The target is ubiquitin-like protein 5.

Target sequence: MPLTSPQASRMIEVVCNDRLGKKVRVKCNTEDTIGDLKKLIAAQTGTRWDKIVLKKWYTIFKDHVSLGDYEIHDGMNLELYYQ

Starting minibinder sequence: SGEEAARSKRRRPVLMGVIRENLDYLQRLKREAREAGGEERARLEMDIRNLIRELRMKLREFEKRPLDEEDRRQLREARERLARLIAQ

Every structure here, and every gain, loss or tie, is computed rather than measured.

## Variant 1: Leu51→Phe

Would Leu51→Phe, in the binder's second helix, tighten or loosen the grip on the target?

Result: Loosen it, by prediction, compared with the starting design, our reference. Leu51 rests against the target's Tyr58, whereas phenylalanine meets the neighbouring Trp57 instead. The larger, stiffer ring may fit less well beside the tyrosine. Leucine stays.

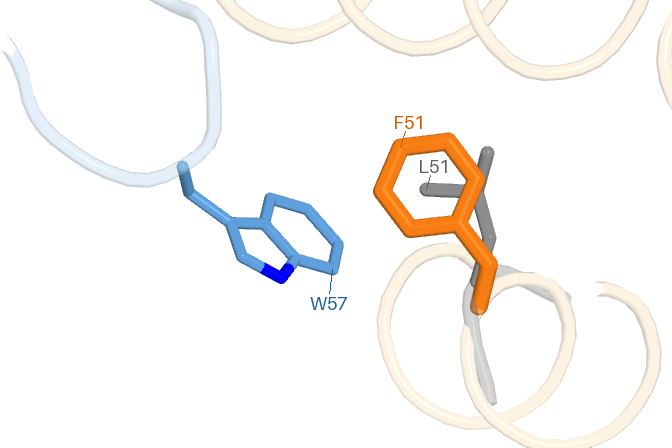
Leu51→Phe near target Trp57, with the old binder laid onto the new pose, the old side chain gray, the new one orange and target residues blue. Throughout, dashed lines are the polar contacts of just the one model drawn; the text follows the consensus of the predictions, so the two can differ.

## Variant 2: Lys64→Gly

Is the Lys64→Gly variant worth pursuing for binding?

Result: Not for binding, which is predicted to be about the same. Neither residue makes a lasting contact with the target from this spot in the second helix, so removing the side chain presumably costs the interface little. The reference stands.

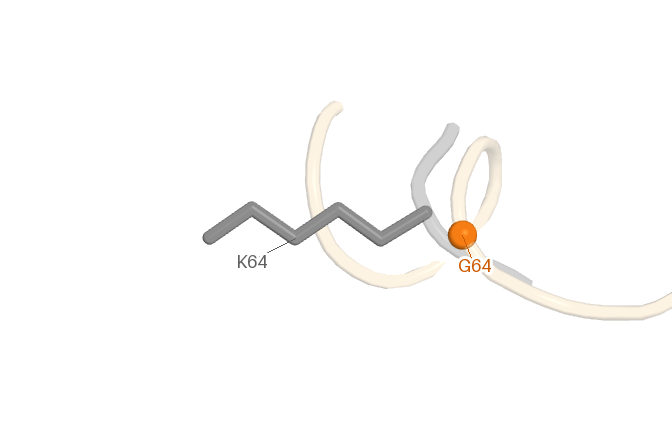
Lys64→Gly, with no target residue close enough to draw.

## Variant 3: Lys58→Phe

Consider Lys58→Phe, also in the second helix. Does it raise, lower, or preserve binding?

Result: It lowers predicted binding sharply. Lys58 only grazes the target's Thr59, yet the variant cannot be placed reliably on the target. Added bulk or lost charge might matter, but so faint a contact does not explain the drop. Lysine is kept.

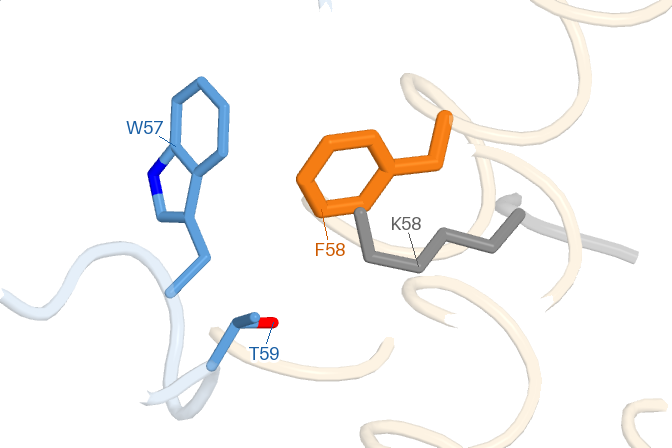
Lys58→Phe beside target Trp57 and Thr59.

## Variant 4: Glu21→Leu

Would Glu21→Leu, in the binder's first helix, tighten or loosen its hold?

Result: Loosen it greatly, the prediction says. Glu21 forms a salt bridge with the target's Lys62, and with leucine no dependable binding arrangement emerges. A hydrocarbon side chain cannot pair with lysine's positive charge, which is the likely trouble. The change is dropped.

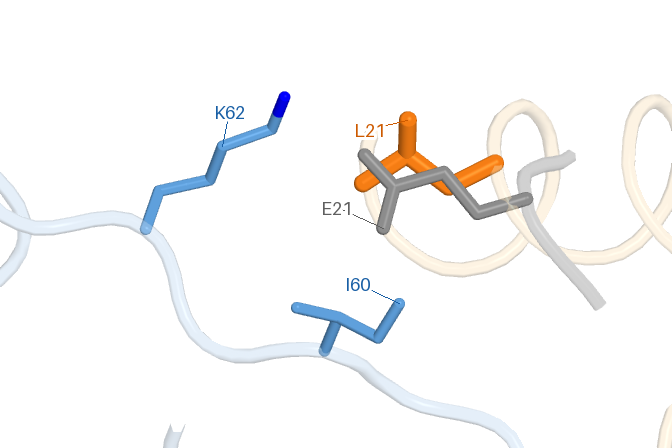
Glu21→Leu with target Ile60 and Lys62.

## Variant 5: Leu15→Thr

Is Leu15→Thr worth pursuing for binding?

Result: No, it is predicted to bind far worse. Leu15, in the first helix, lies against the target's Glu71, while the threonine variant's position on the target is uncertain. Threonine is shorter, more polar and less suited to helices, so both packing and helix stability may suffer. Leucine remains.

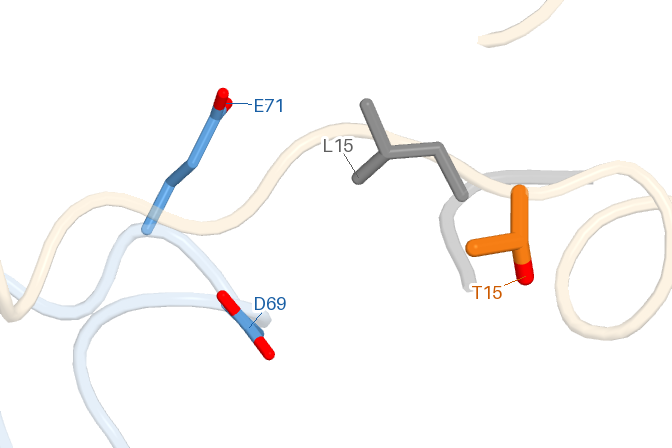
Leu15→Thr laid onto the earlier design's pose, with target Asp69 and Glu71.

## Variant 6: Asn22→Met

Consider Asn22→Met in the first helix. Does it raise, lower, or preserve binding?

Result: It lowers computed binding. Asn22 touches the target's Tyr58 and hydrogen-bonds both to that residue's backbone and to target Thr59. Methionine's side chain cannot replace those bonds, a possible cause, though the variant yields no trustworthy complex to inspect. The reference is unchanged.

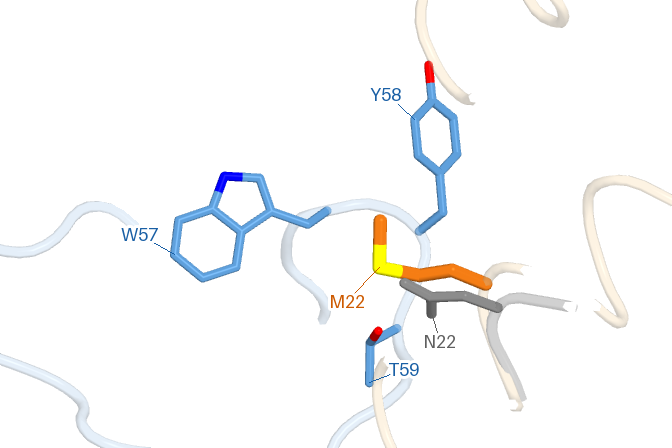
Asn22→Met with target Trp57, Tyr58 and Thr59.

## Variant 7: Arg10→Met

Would Arg10→Met tighten or loosen the grip on the target?

Result: Loosen it, by a wide predicted margin. From the first helix, Arg10 leans on the target's Asp69 and forms a salt bridge with it. Methionine is long but neutral, and the variant finds no convincing placement, suggesting that the charge pair helps position the binder. Arginine stays.

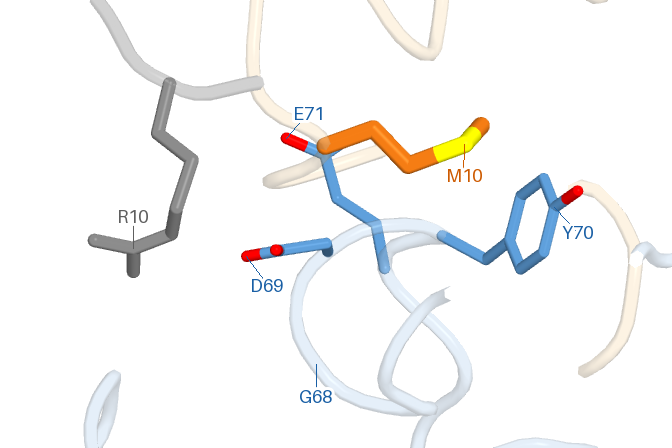
Arg10→Met laid onto the earlier design's pose, with target Gly68, Asp69, Tyr70 and Glu71.

## Variant 8: Glu21→Asp

Is the Glu21→Asp variant worth pursuing for binding?

Result: Yes, it is predicted to bind better, and it becomes the reference. Aspartate keeps the salt bridge to the target's Lys62 with one carbon fewer, while the binder's Asn22 loses its hydrogen bond to target Thr59. A shorter acid may give up less freedom on pairing, but the contacts alone do not explain the gain.

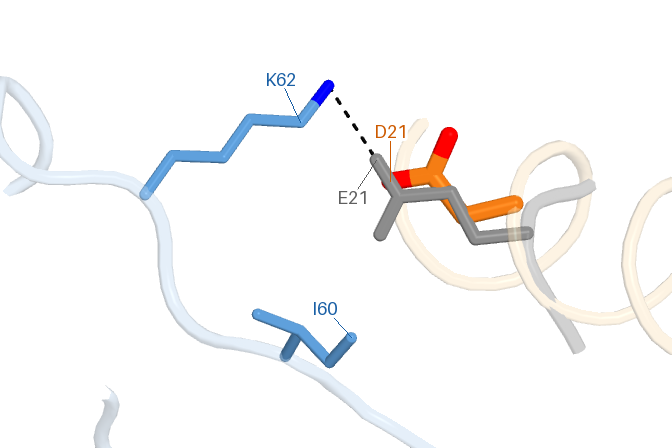
Glu21→Asp with target Ile60 and Lys62.

## Variant 9: Tyr25→Met

Consider Tyr25→Met, further along the first helix. Does it raise, lower, or preserve binding?

Result: It roughly preserves modelled binding. Both side chains sit against the target's Tyr58, so this contact seems to need nonpolar surface more than a ring in particular. With no clear gain, the reference keeps tyrosine.

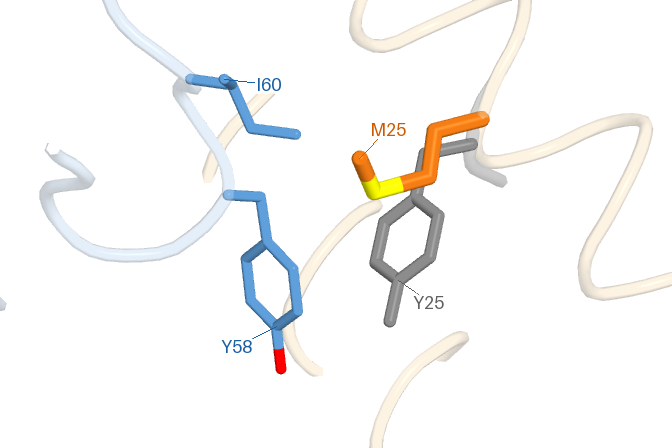
Tyr25→Met beside target Tyr58 and Ile60.

## Variant 10: Lys64→Gly

With Asp21 now in the binder, would Lys64→Gly tighten or loosen the grip?

Result: Neither, likely, as the prediction is again about level. Position 64 still has no consistent partner on the target, with or without a side chain. The change is not carried forward.

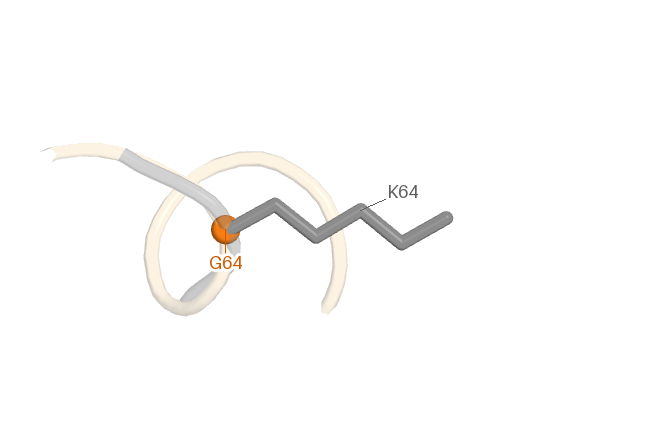
Lys64→Gly, with no target residue near enough to show.

## Variant 11: Lys64→Arg

Is Lys64→Arg worth pursuing for binding?

Result: Not for binding, where no real difference is expected. Arginine keeps the positive charge and can donate more hydrogen bonds, but like lysine it makes no steady connection to the target. Lysine stays.

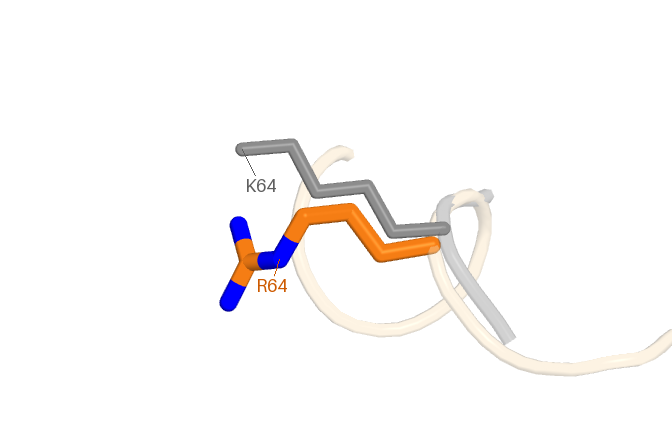
Lys64→Arg, with no target residue within drawing range.

## Variant 12: Asp21→Ala

Consider Asp21→Ala. Does it raise, lower, or preserve binding to the target?

Result: It lowers predicted binding severely. Alanine removes the acid that pairs with the target's Lys62, and the complex can no longer be modelled with confidence. Since small alanine and larger leucine both fare badly here, the missing charge is a likelier cause than size. Aspartate is retained.

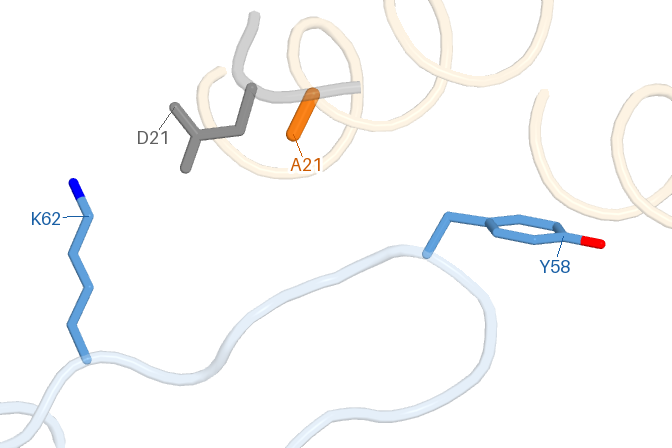
Asp21→Ala with target Tyr58 and Lys62.

## Variant 13: Pro13→Arg

Would Pro13→Arg, within the first helix, tighten or loosen the grip?

Result: Tighten it greatly, by prediction, making this the new reference. Neither residue holds a contact with the target, so the effect appears indirect. The binder's Glu54 now meets target Tyr58, and its Glu61 no longer sits close to the like-charged target Glu71, although binder Arg11 also loses touch with Glu71.

Proline lacks the backbone hydrogen that helical bonding needs and tends to bend a helix. Replacing it may let both helices seat better, though this variant cannot separate losing proline from gaining arginine.

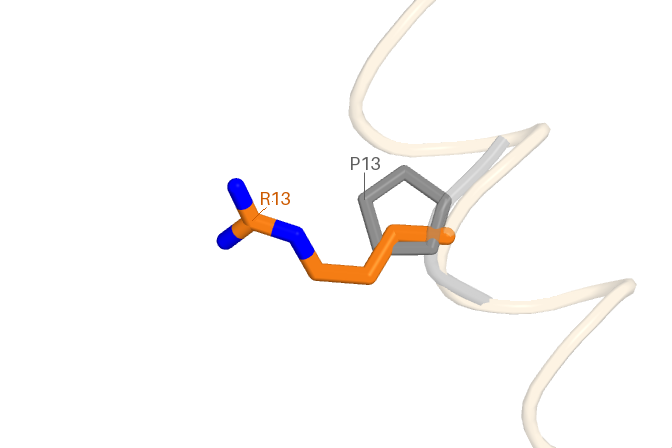
Pro13→Arg, with no target residue close enough to draw.

## Variant 14: Asp21→Phe

Is the Asp21→Phe variant worth pursuing for binding?

Result: No, it is expected to bind worse. The ring reaches the target's Ile60 but gives up the salt bridge to Lys62. Binder Val18 also loses target Tyr70, while binder Arg11 regains contact with target Glu71 and binder Glu61 comes near that like charge again. The new nonpolar contact apparently cannot repay the lost charge pair, and aspartate stays.

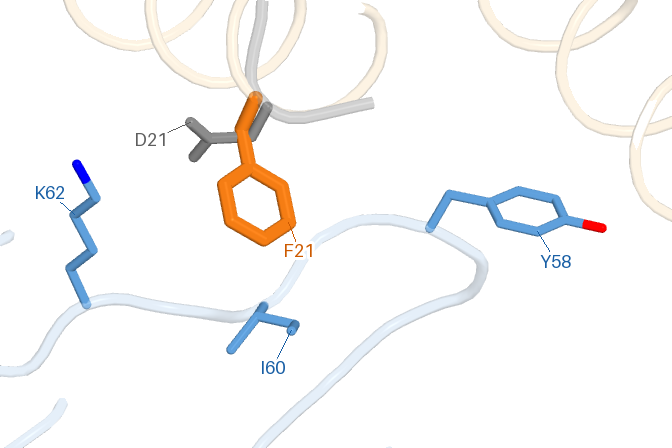
Asp21→Phe with target Tyr58, Ile60 and Lys62.

## Variant 15: Arg10→Lys

Consider Arg10→Lys. Does it raise, lower, or preserve binding?

Result: It lowers computed binding. Lysine keeps both the packing and the salt bridge with the target's Asp69, so the contacts show no obvious cause. Arginine's broad, flat charged group may engage the carboxylate better than lysine's single amine. The reference keeps arginine.

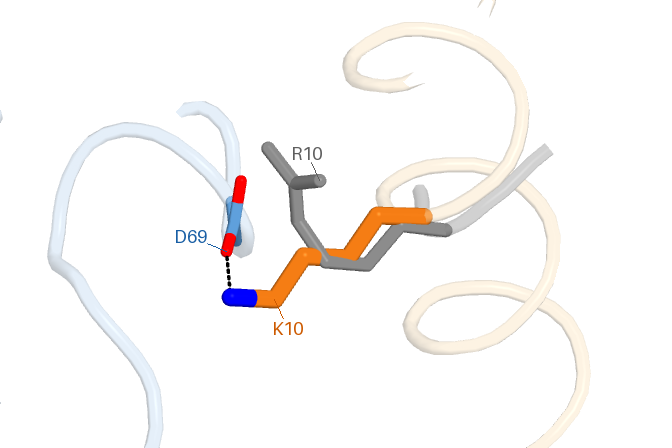
Arg10→Lys beside target Asp69.

## Variant 16: Asn22→Leu

Would Asn22→Leu tighten or loosen the hold on the target?

Result: Tighten it, according to the prediction, and this variant becomes the reference. By now Asn22 lies against the target's Tyr58 without its earlier hydrogen bonds, and leucine makes that contact with a nonpolar surface. Elsewhere, binder Asp47 gains a hydrogen bond to Tyr58, binder Glu54 gains one to its backbone, and binder Arg11 touches target Glu71 again.

Methionine, also nonpolar, lost ground at this position, but it replaced an asparagine that still had bonds to lose. Either that context or leucine's branched shape could account for the difference.

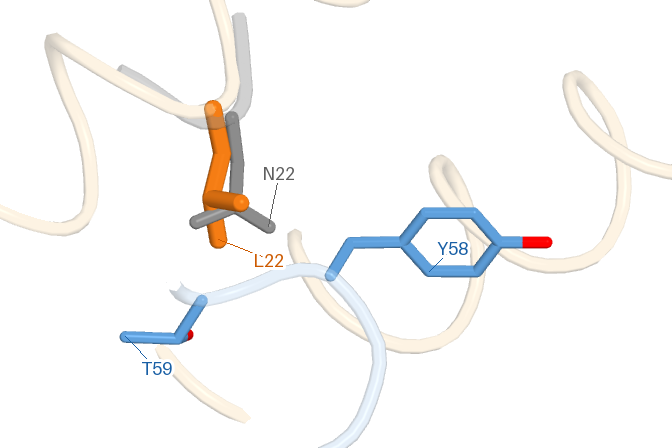
Asn22→Leu with target Tyr58 and Thr59.

## Variant 17: Glu54→Asp

Is Glu54→Asp, in the second helix, worth pursuing for binding?

Result: Not for binding, which is essentially unchanged in the prediction. Glu54 rests on the target's Tyr58 and hydrogen-bonds to its backbone and to target Thr59. The shorter aspartate instead meets target Trp57, as does binder Asn50, and these new contacts may offset the lost ones. Glutamate remains.

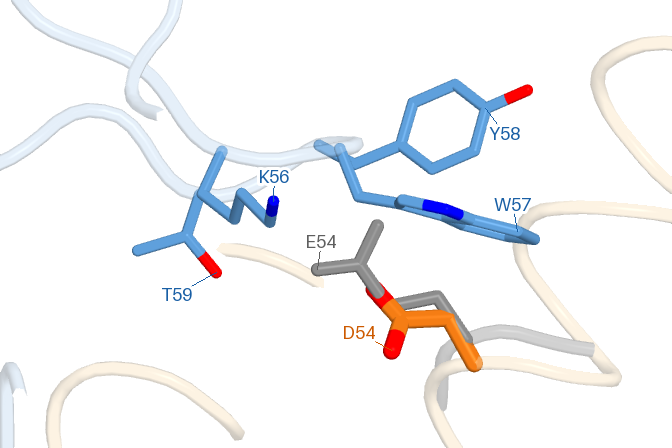
Glu54→Asp with target Lys56, Trp57, Tyr58 and Thr59.

## Variant 18: Asp47→Tyr

Consider Asp47→Tyr, earlier in the same helix. Does it raise, lower, or preserve binding?

Result: It lowers predicted binding. Asp47 presses against the target's Tyr58 and hydrogen-bonds to it, whereas tyrosine hardly brushes it. Binder Glu54 also loses both its hydrogen bonds to the target, suggesting that the bulky ring unsettles the surrounding fit. The change is set aside.

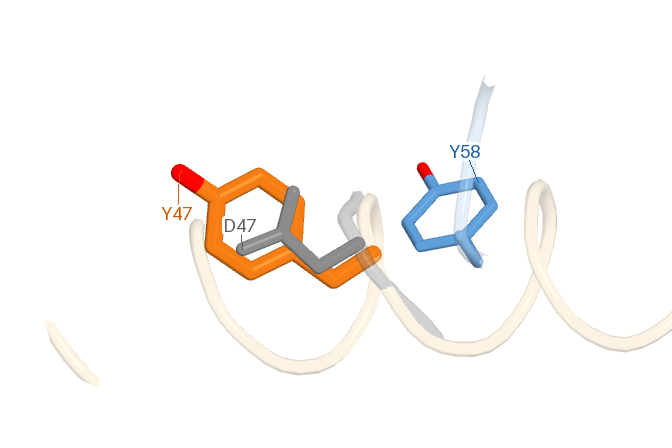
Asp47→Tyr beside target Tyr58.

## Variant 19: Glu54→Leu

Would Glu54→Leu tighten or loosen the grip on the target?

Result: Loosen it drastically, as modelled. Leucine contacts the target's Trp57 and Tyr58 but cannot make glutamate's hydrogen bonds. Aspartate also lacks those bonds at little cost, so losing an acidic, polar group is a more plausible cause than losing the bonds alone. Glutamate stays.

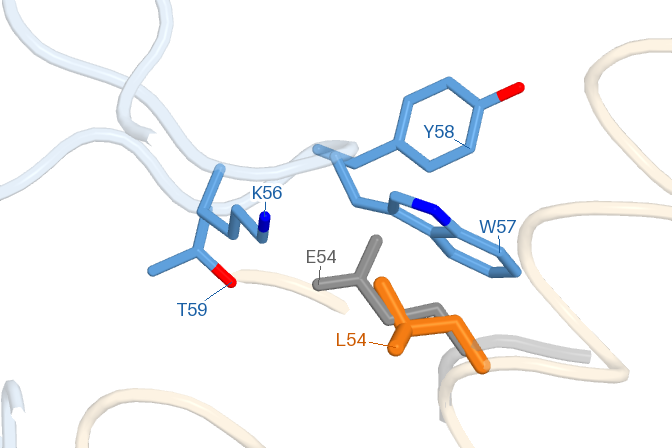
Glu54→Leu with target Lys56, Trp57, Tyr58 and Thr59.

## What the target wants

The best design is variant 16, carrying Pro13→Arg + Glu21→Asp + Asn22→Leu. It is predicted to bind far better than the start, and its interface is modelled with confidence.

Final sequence: SGEEAARSKRRRRVLMGVIRDLLDYLQRLKREAREAGGEERARLEMDIRNLIRELRMKLREFEKRPLDEEDRRQLREARERLARLIAQ

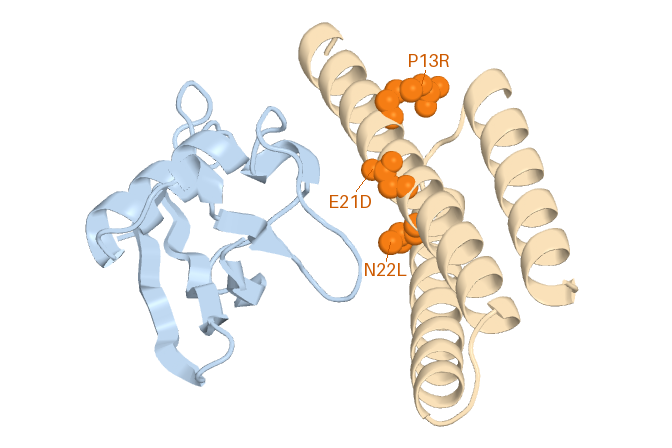
The whole final complex, with the target pale blue, the binder pale orange and side chains that differ from the start as orange spheres.

The predictions favor two charged anchors on the binder's first helix: arginine at 10 for the target's Asp69, and an acid at 21, preferably aspartate, for the target's Lys62. Binder Arg11 also pairs with Asp69, binder Val14 and Val18 cover target Tyr70, and binder Arg65 pairs with target Glu71, though no variant tests these four.

Around the target's Tyr58, they favor a mix of nonpolar and acidic binder side chains: leucine at 22 and 51, tyrosine or methionine at 25, aspartate at 47 and either acid at 54. Away from direct contact, arginine is much preferred to proline at 13, while position 64 tolerates the changes tried.

The predictions argue against neutralizing positions 10, 21 or 54, substituting lysine at 10 or threonine at 15, and introducing the aromatic rings tried at 21, 47, 51 and 58.